# Substitutions in a minibinder against glutaredoxin

A phenylalanine lies beside a proline, between the two cysteines of the active-site motif, in glutaredoxin from a Deltaproteobacteria bacterium. This protein is the target of a 94-residue helical minibinder.

Target: MARVTMYTTTVCPFCMQAKRLLRERGISYEEINVETDASLRDEMISRAAGRRTVPQIFIDDAHVGGYVELRALADRGGLAHLP

Starting binder: DEVEELFDEIKKEMEDFSEDFKEELESLLEMARQIIEKGLTPEQVKESFKNFWEEIKEQGLSDEELRRFKRVFERFFRLLMSIIRRRRRRRRRR

Modelled complex:
């Protein structure tokens, strides 16, 4: 079963938009707030090929990117198969 | 209130921007509301604004559009910092 993972911070407008996009489509996701543990931000940066901004979104182990990339993927119907 | 009034001015100044950008601009108001509601520290506010700026720079704005937005973005940032500093000084915490 494919899993969507999103790295966030507590106040993050693009994170809120990404969450709305997923929620509108009924797609569940795991949220990892990088403010809770400094090692989580390092983990995000490593998985995201050096990107330091939030959100960073993954489908299983595949890096989608941030909100712009998620929006583009959704517009192409690339999220239609997620549970 | 003063956040919504400044935001309305910003919307008028940015009226000629793309619809995609205007959607992202609306999220700036939501960010401000969350900052105030949750009582973020000045450092957290700086981080939120820095992250927003870095993300918006990736949206393909022209140099002129970035210059115009940066001016109003900085005004908005200064307003939020002022509000947060006033609220933190009035609190009896610790």

All structures and binding effects here come from computation, not measurement, and may be mistaken. The binder meets the site mainly with its second and third helices. Each variant is built on, and compared with, the best design so far, called the incumbent.

## Glu23Ser

Problem: Binder Glu23, in helix 2, only grazes target Gln17. What does Glu23Ser do?

Solution: The variant ties with the incumbent in silico and is not kept. Serine also grazes Gln17, so this peripheral position probably contributes little with either residue.

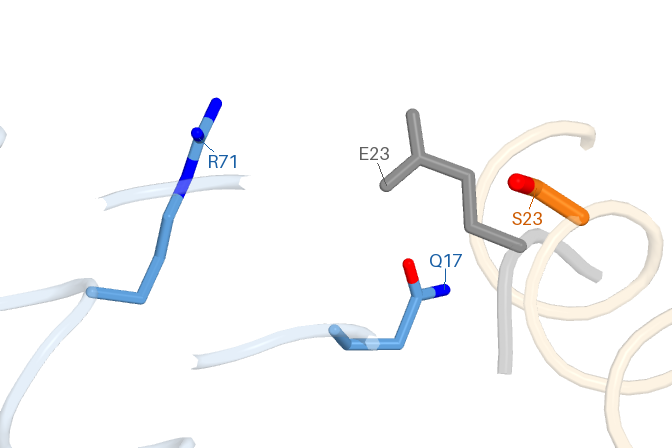
Glu23Ser near target Gln17 and Arg71, with the old side chain gray, the new one orange and target residues blue. Each close-up shows one of several predicted models, with close polar atoms joined by dashes; only those that persist from model to model count as bonds in the text.

## Ser48Ala

Problem: Binder Ser48, in helix 3, hydrogen-bonds to the backbone of target Val11. How does Ser48Ala fare?

Solution: It comes out about level in silico, and Ser48 stays. Alanine has no hydroxyl and only brushes Val11, suggesting that the hydrogen bond is dispensable.

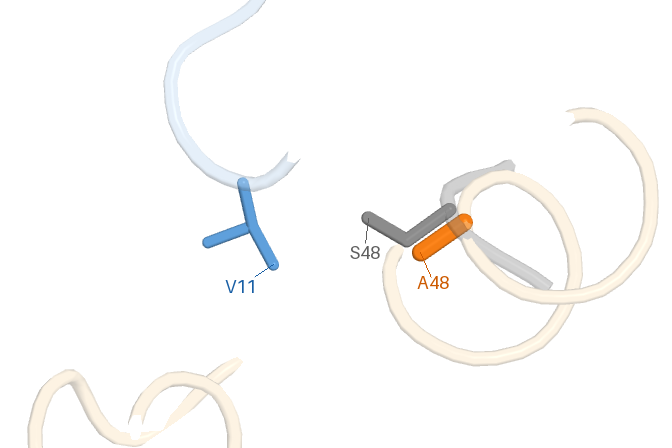
Ser48Ala beside target Val11.

## Glu55Asp

Problem: Binder Glu55, in helix 3, rests against target Phe14 and hydrogen-bonds to Thr53. What follows from Glu55Asp?

Solution: The variant underperforms in silico, with no reliable bound arrangement. Aspartate keeps the charge but is one methylene shorter, perhaps too short to cover the ring and reach Thr53 together.

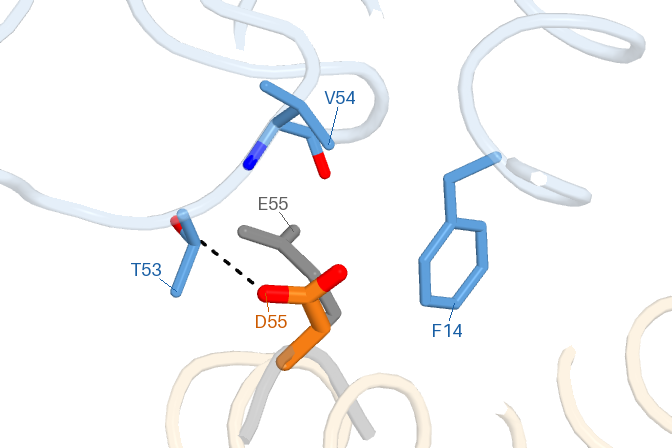
Glu55Asp with target Phe14, Thr53 and Val54.

## Gln59Ser

Problem: Binder Gln59, in the loop after helix 3, lightly touches target Phe14 and Val68. What about Gln59Ser?

Solution: Serine underperforms in silico, and the binder's placement becomes uncertain. Such light contacts hardly explain the loss, though a longer side chain may be needed to reach the target from this loop.

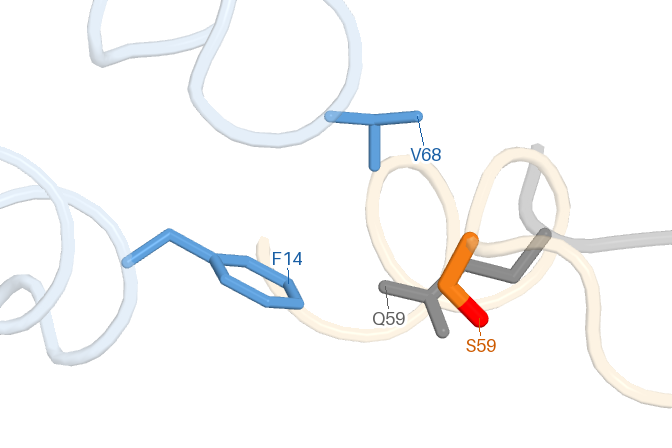
Gln59Ser near target Phe14 and Val68.

## Glu23Leu, Ser27Asn, Met31Ser and Phe52Tyr

Problem: In binder helix 2, Glu23 grazes target Gln17, Ser27 hydrogen-bonds to it, and Met31 lies against Pro13. In helix 3, Phe52 covers target Pro13 and Phe14. How do Glu23Leu, Ser27Asn, Met31Ser and Phe52Tyr fare together?

Solution: The combination underperforms in silico and yields no dependable docking. Hydroxyls at positions 31 and 52 may suit the nonpolar patch at Pro13 poorly, but no single substitution can be blamed.

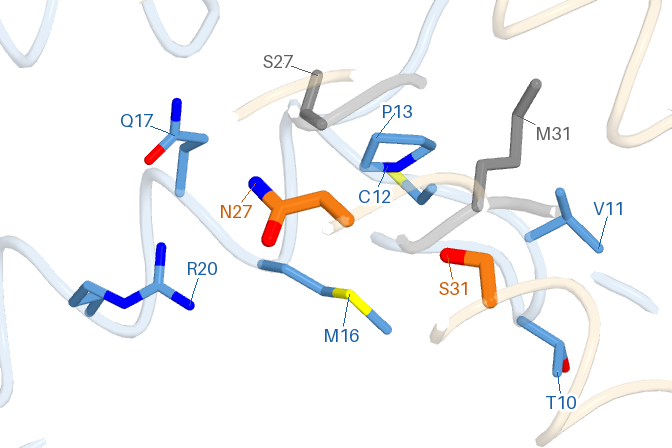
Ser27Asn and Met31Ser by target residues including Pro13, Met16 and Gln17.

## Ser27Leu

Problem: Binder Ser27 reaches from helix 2 to hydrogen-bond with target Gln17. What happens with Ser27Leu alone?

Solution: This variant outperforms the incumbent in silico and replaces it. Leucine nestles against target Pro13, Phe14 and Gln17, and binder Ile56 and Gln59 now settle on Phe14. Binder Glu24 loses Phe14 and its hydrogen bond to Gln17, while Lys38 loses its packing on target Thr10. Burying the proline and aromatic ring likely outweighs these losses.

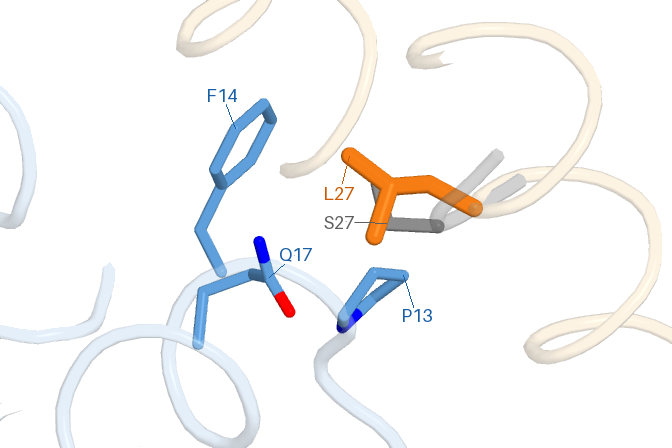
Ser27Leu with target Pro13, Phe14 and Gln17.

## Glu30Gln

Problem: Binder Glu30, in helix 2, leans on target Met16. How does Glu30Gln compare?

Solution: It underperforms in silico, although glutamine still meets Met16 and binder Lys38 regains target Thr10. The contacts do not explain this. The negative charge may matter, perhaps because target Arg20 is nearby.

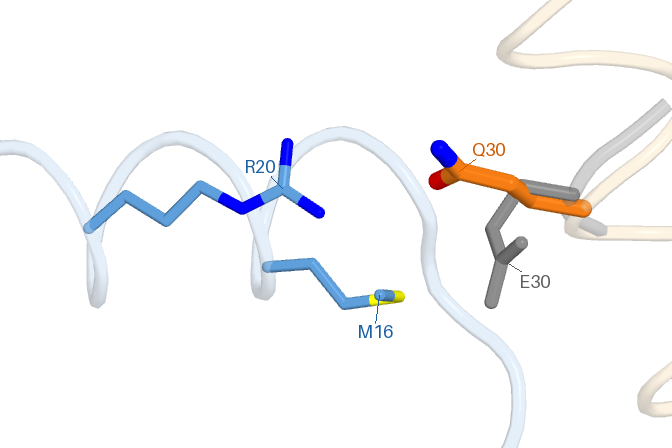
Glu30Gln near target Met16 and Arg20.

## Glu30Ala, Ile35Tyr, Lys38Pro and Glu55Asp

Problem: Along binder helix 2, Glu30 contacts target Met16, Ile35 contacts Val11, and Lys38 skims Thr10 and Val11. Glu55 in helix 3 engages target Phe14 and Thr53. What comes of combining Glu30Ala, Ile35Tyr, Lys38Pro and Glu55Asp?

Solution: The variant underperforms by a wide margin in silico, without a trustworthy complex. Glu55Asp is already unfavorable alone on the starting design, and proline could distort the end of helix 2, but their shares cannot be separated.

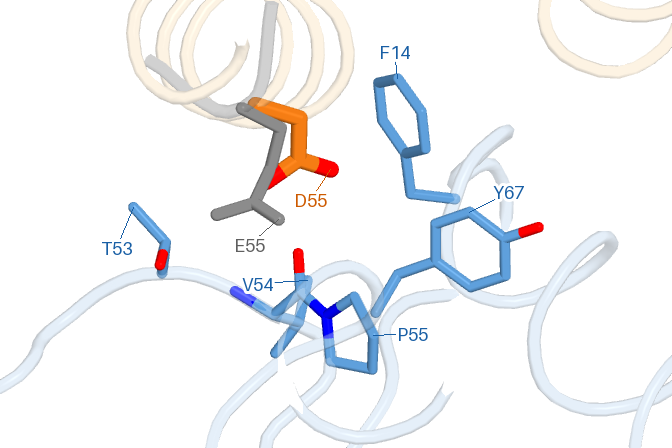
Glu55Asp near target Phe14, Thr53 and Tyr67, with the variant superposed on the earlier design's pose.

## Gln34Trp

Problem: Binder Gln34, in helix 2, fits against target Val11 and Met16. What is the effect of Gln34Trp?

Solution: Tryptophan underperforms badly in silico, leaving the binding mode unresolved. Although both neighbors are nonpolar, the rigid indole is probably too bulky for a space that flexible glutamine fits.

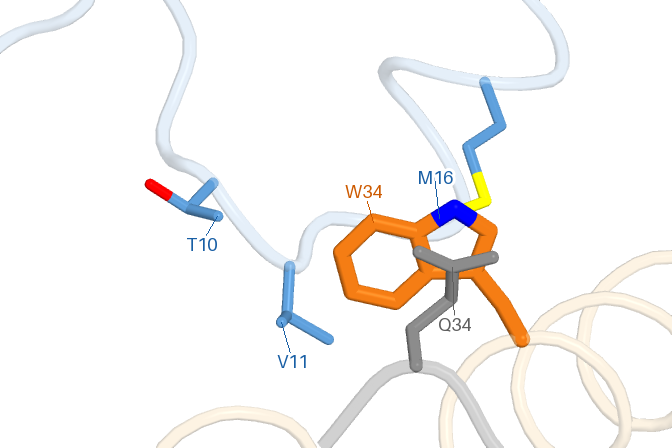
Gln34Trp with target Thr10, Val11 and Met16.

## Glu58Lys

Problem: Binder Glu58, at the end of helix 3, makes glancing contact with target Val68. What does Glu58Lys bring?

Solution: The charge reversal outperforms in silico and becomes the incumbent. Lysine only skims target Thr53 and Val68, so direct contacts explain little. A positive charge plausibly suits the neighborhood of target Glu69, though no salt bridge appears in this model.

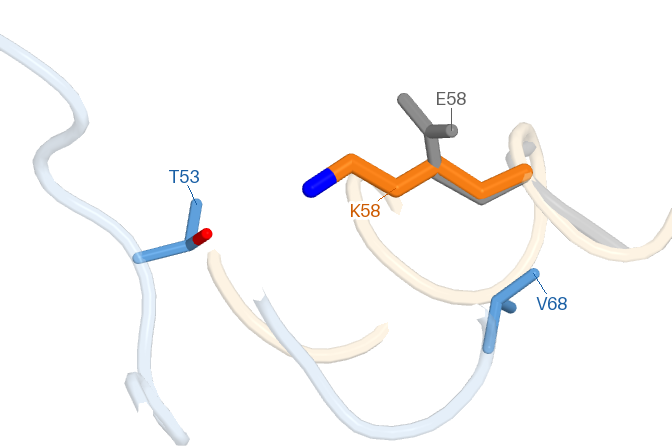
Glu58Lys near target Thr53 and Val68.

## Lys38Arg, Phe52Tyr, Glu55Arg and Ile56His

Problem: Binder Lys38, in helix 2, now rests on target Thr10. In helix 3, Phe52, Glu55 and Ile56 all touch target Phe14, with Phe52 also on Pro13 and Glu55 bonded to Thr53. How do Lys38Arg, Phe52Tyr, Glu55Arg and Ile56His perform?

Solution: Together they greatly underperform in silico, and no convincing placement emerges. Three neighbors of Phe14 change in size, polarity or charge at once, which may spoil the pocket around it. Their separate effects are unknown.

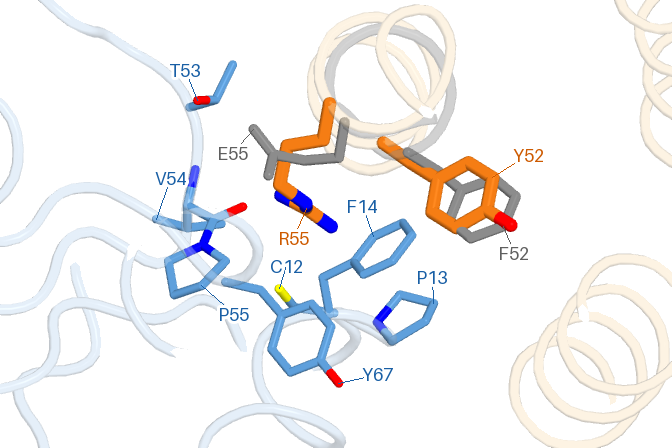
Glu55Arg and Phe52Tyr near target Pro13, Phe14 and Thr53, with the variant overlaid on the earlier design's pose.

## Leu27Val

Problem: Binder Leu27, in helix 2, spans target Pro13, Phe14 and Gln17. Where does Leu27Val leave the design?

Solution: Far behind: it underperforms sharply in silico. Valine keeps Pro13 and Gln17 but misses Phe14, which binder Gln59 also loses. Binder Glu24 returns to that ring, and salt bridges form from Glu47 to target Arg41 and from Lys58 to target Glu69, without making up the deficit. Leucine's reach seems important, and valine's branching near the backbone also suits helices less.

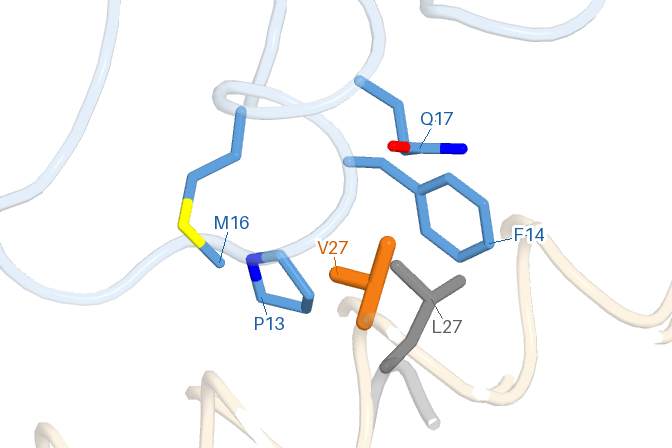
Leu27Val with target Pro13, Phe14, Met16 and Gln17.

## Ile56Val

Problem: Binder Ile56, in helix 3, sits against target Phe14. What does Ile56Val change?

Solution: The variant roughly matches the incumbent in silico and is not adopted. Valine still reaches the ring, so isoleucine's extra carbon appears unnecessary.

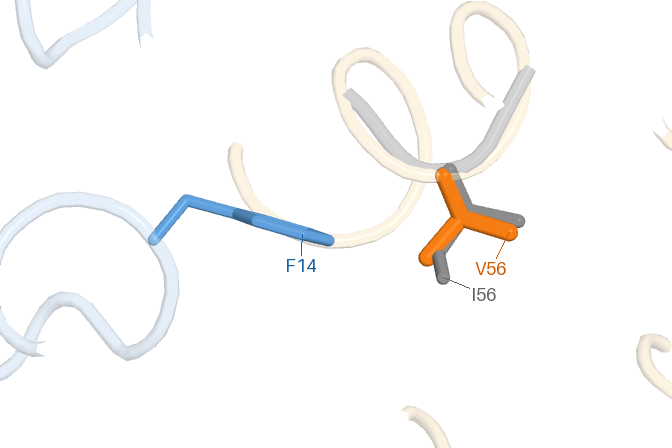
Ile56Val beside target Phe14.

## Lys38His, Ile56Val, Gln59Glu and Asp63Pro

Problem: Binder Lys38 in helix 2 contacts target Thr10. Ile56 in helix 3 and Gln59 in the following loop contact target Phe14, while Asp63 in helix 4 has no consistent partner on the target. What results from Lys38His, Ile56Val, Gln59Glu and Asp63Pro?

Solution: This set strongly outperforms in silico and takes over as incumbent. His38 lies against Thr10 and Val11, Val56 keeps Phe14, and Pro63 stays off the interface. Glu59 shifts to target Val68 and forms a salt bridge with Arg71, as does binder Glu24, which also regains Phe14.

There are apparent costs: binder Glu30 leaves target Met16, Ile35 leaves Val11, Glu55 loses its Thr53 hydrogen bond, and Glu47 approaches the like-charged target Glu35. Pairing Arg71 with two carboxylates is a plausible source of the gain. Only Ile56Val has been tested alone, to little effect, so credit remains with the group.

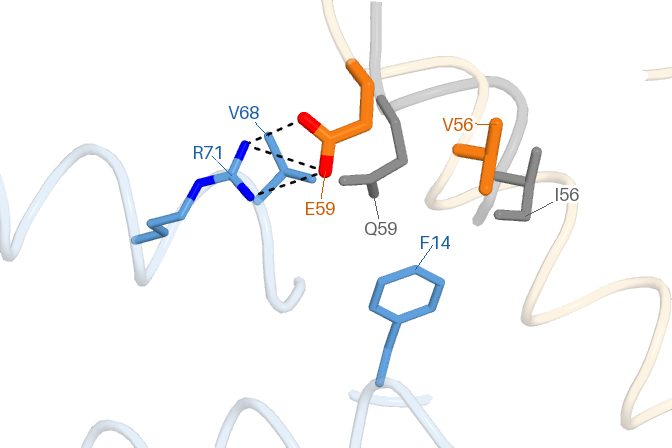
Gln59Glu and Ile56Val with target Phe14, Val68 and Arg71.

## Lys58Ala

Problem: Binder Lys58, in helix 3, now lies along target Val68 and Glu69 and forms a salt bridge with the latter. How does Lys58Ala do?

Solution: In silico it underperforms heavily. Alanine merely brushes Val68, and binder Glu24 loses target Phe14 and Arg71. Binder Glu55 regains its Thr53 bond, Glu59 meets Phe14 and Glu47 moves away from Glu35, but these do not compensate. Lysine likely secures this edge through both length and charge, consistent with its advantage over glutamate.

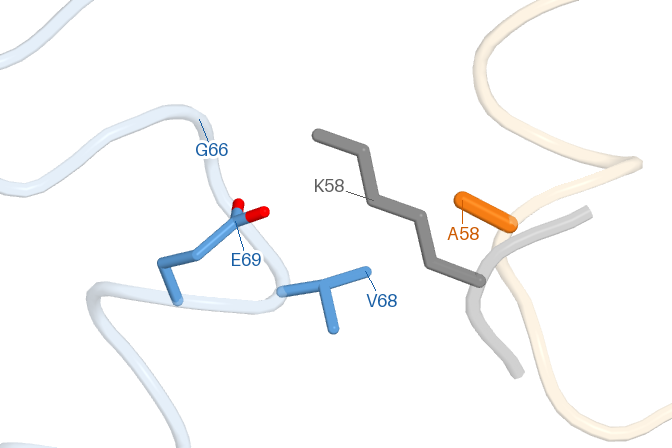
Lys58Ala near target Gly66, Val68 and Glu69.

## Phe52Val

Problem: Binder Phe52, in helix 3, presses against target Pro13 and Phe14. What is the outcome of Phe52Val?

Solution: A large drop follows, with valine underperforming in silico despite touching both residues. Binder Gln44 gains a hydrogen bond to target Glu35, but Glu24 loses Phe14 and Arg71. Valine probably fills this central space less completely than an aromatic ring.

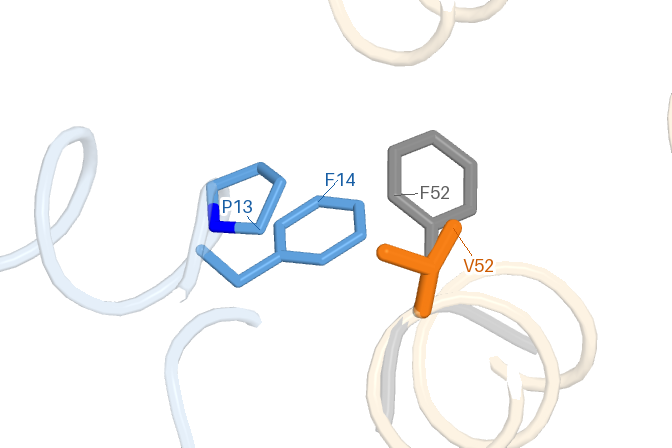
Phe52Val with target Pro13 and Phe14.

## Glu47Asp

Problem: Binder Glu47, in helix 3, forms a salt bridge with target Arg41 while sitting near the like-charged Glu35. How does Glu47Asp fare?

Solution: Aspartate underperforms in silico and holds no lasting target contact. Binder Glu24 loses Phe14 and Arg71, and Ser48 its bond to Val11, while Glu55 bonds to Thr53 and Glu59 touches Phe14. Reaching Arg41 seems worth more than escaping Glu35, though the wider rearrangement may contribute.

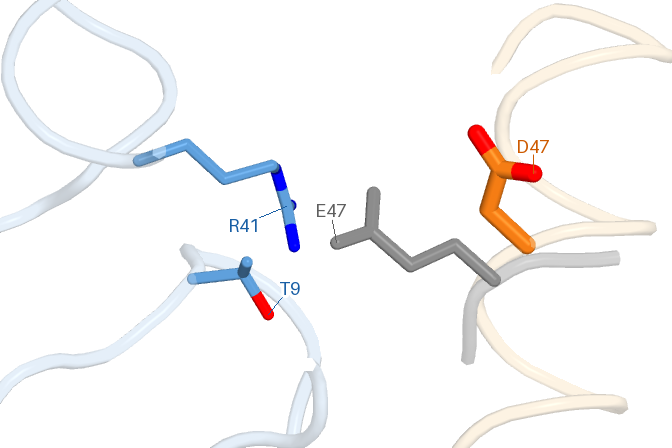
Glu47Asp near target Thr9 and Arg41.

## What this target wants from a binder

The best design carries Ser27Leu, Lys38His, Ile56Val, Glu58Lys, Gln59Glu and Asp63Pro. It far outperforms the starting binder in silico, with a confidently predicted interface.

Final binder: DEVEELFDEIKKEMEDFSEDFKEELELLLEMARQIIEHGLTPEQVKESFKNFWEEVKKEGLSPEELRRFKRVFERFFRLLMSIIRRRRRRRRRR

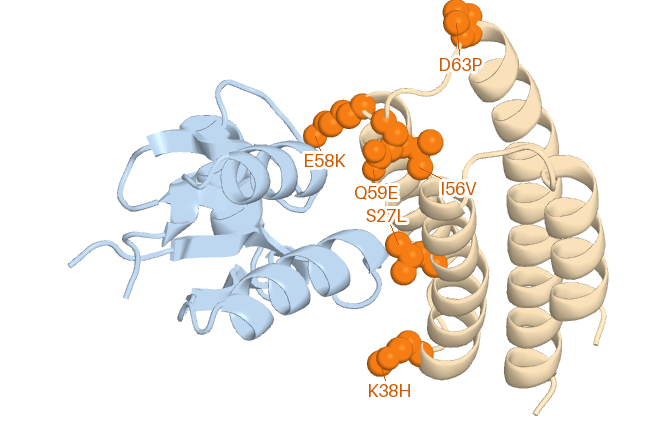
The final complex, with the target pale blue, the binder pale orange and side chains that differ from the start as orange spheres.

The predictions favor a well-filled nonpolar pocket around target Pro13 and Phe14. Binder Leu27 and Phe52 are central, supported by Met31 and either valine or isoleucine at 56. Glutamate is preferred to aspartate at binder position 55, where in the final model it lies against target Phe14 and hydrogen-bonds to the backbone of Tyr67 and Val68. Binder Gln34, His38 and Leu40 cover target Val11, and Asn51 bonds to the backbone of target Val54.

Around that center, the predictions favor long side chains of complementary charge: binder Lys58 for target Glu69, binder Glu47 for target Arg41 and, on less direct evidence, binder Glu24 and Glu59 for target Arg71. Binder positions 23 and 48 tolerate the small replacements tried. The changes they disfavor are shortening the side chain at 27, 47, 52, 55, 58 or 59, neutralizing Glu30 and placing a bulky ring at 34.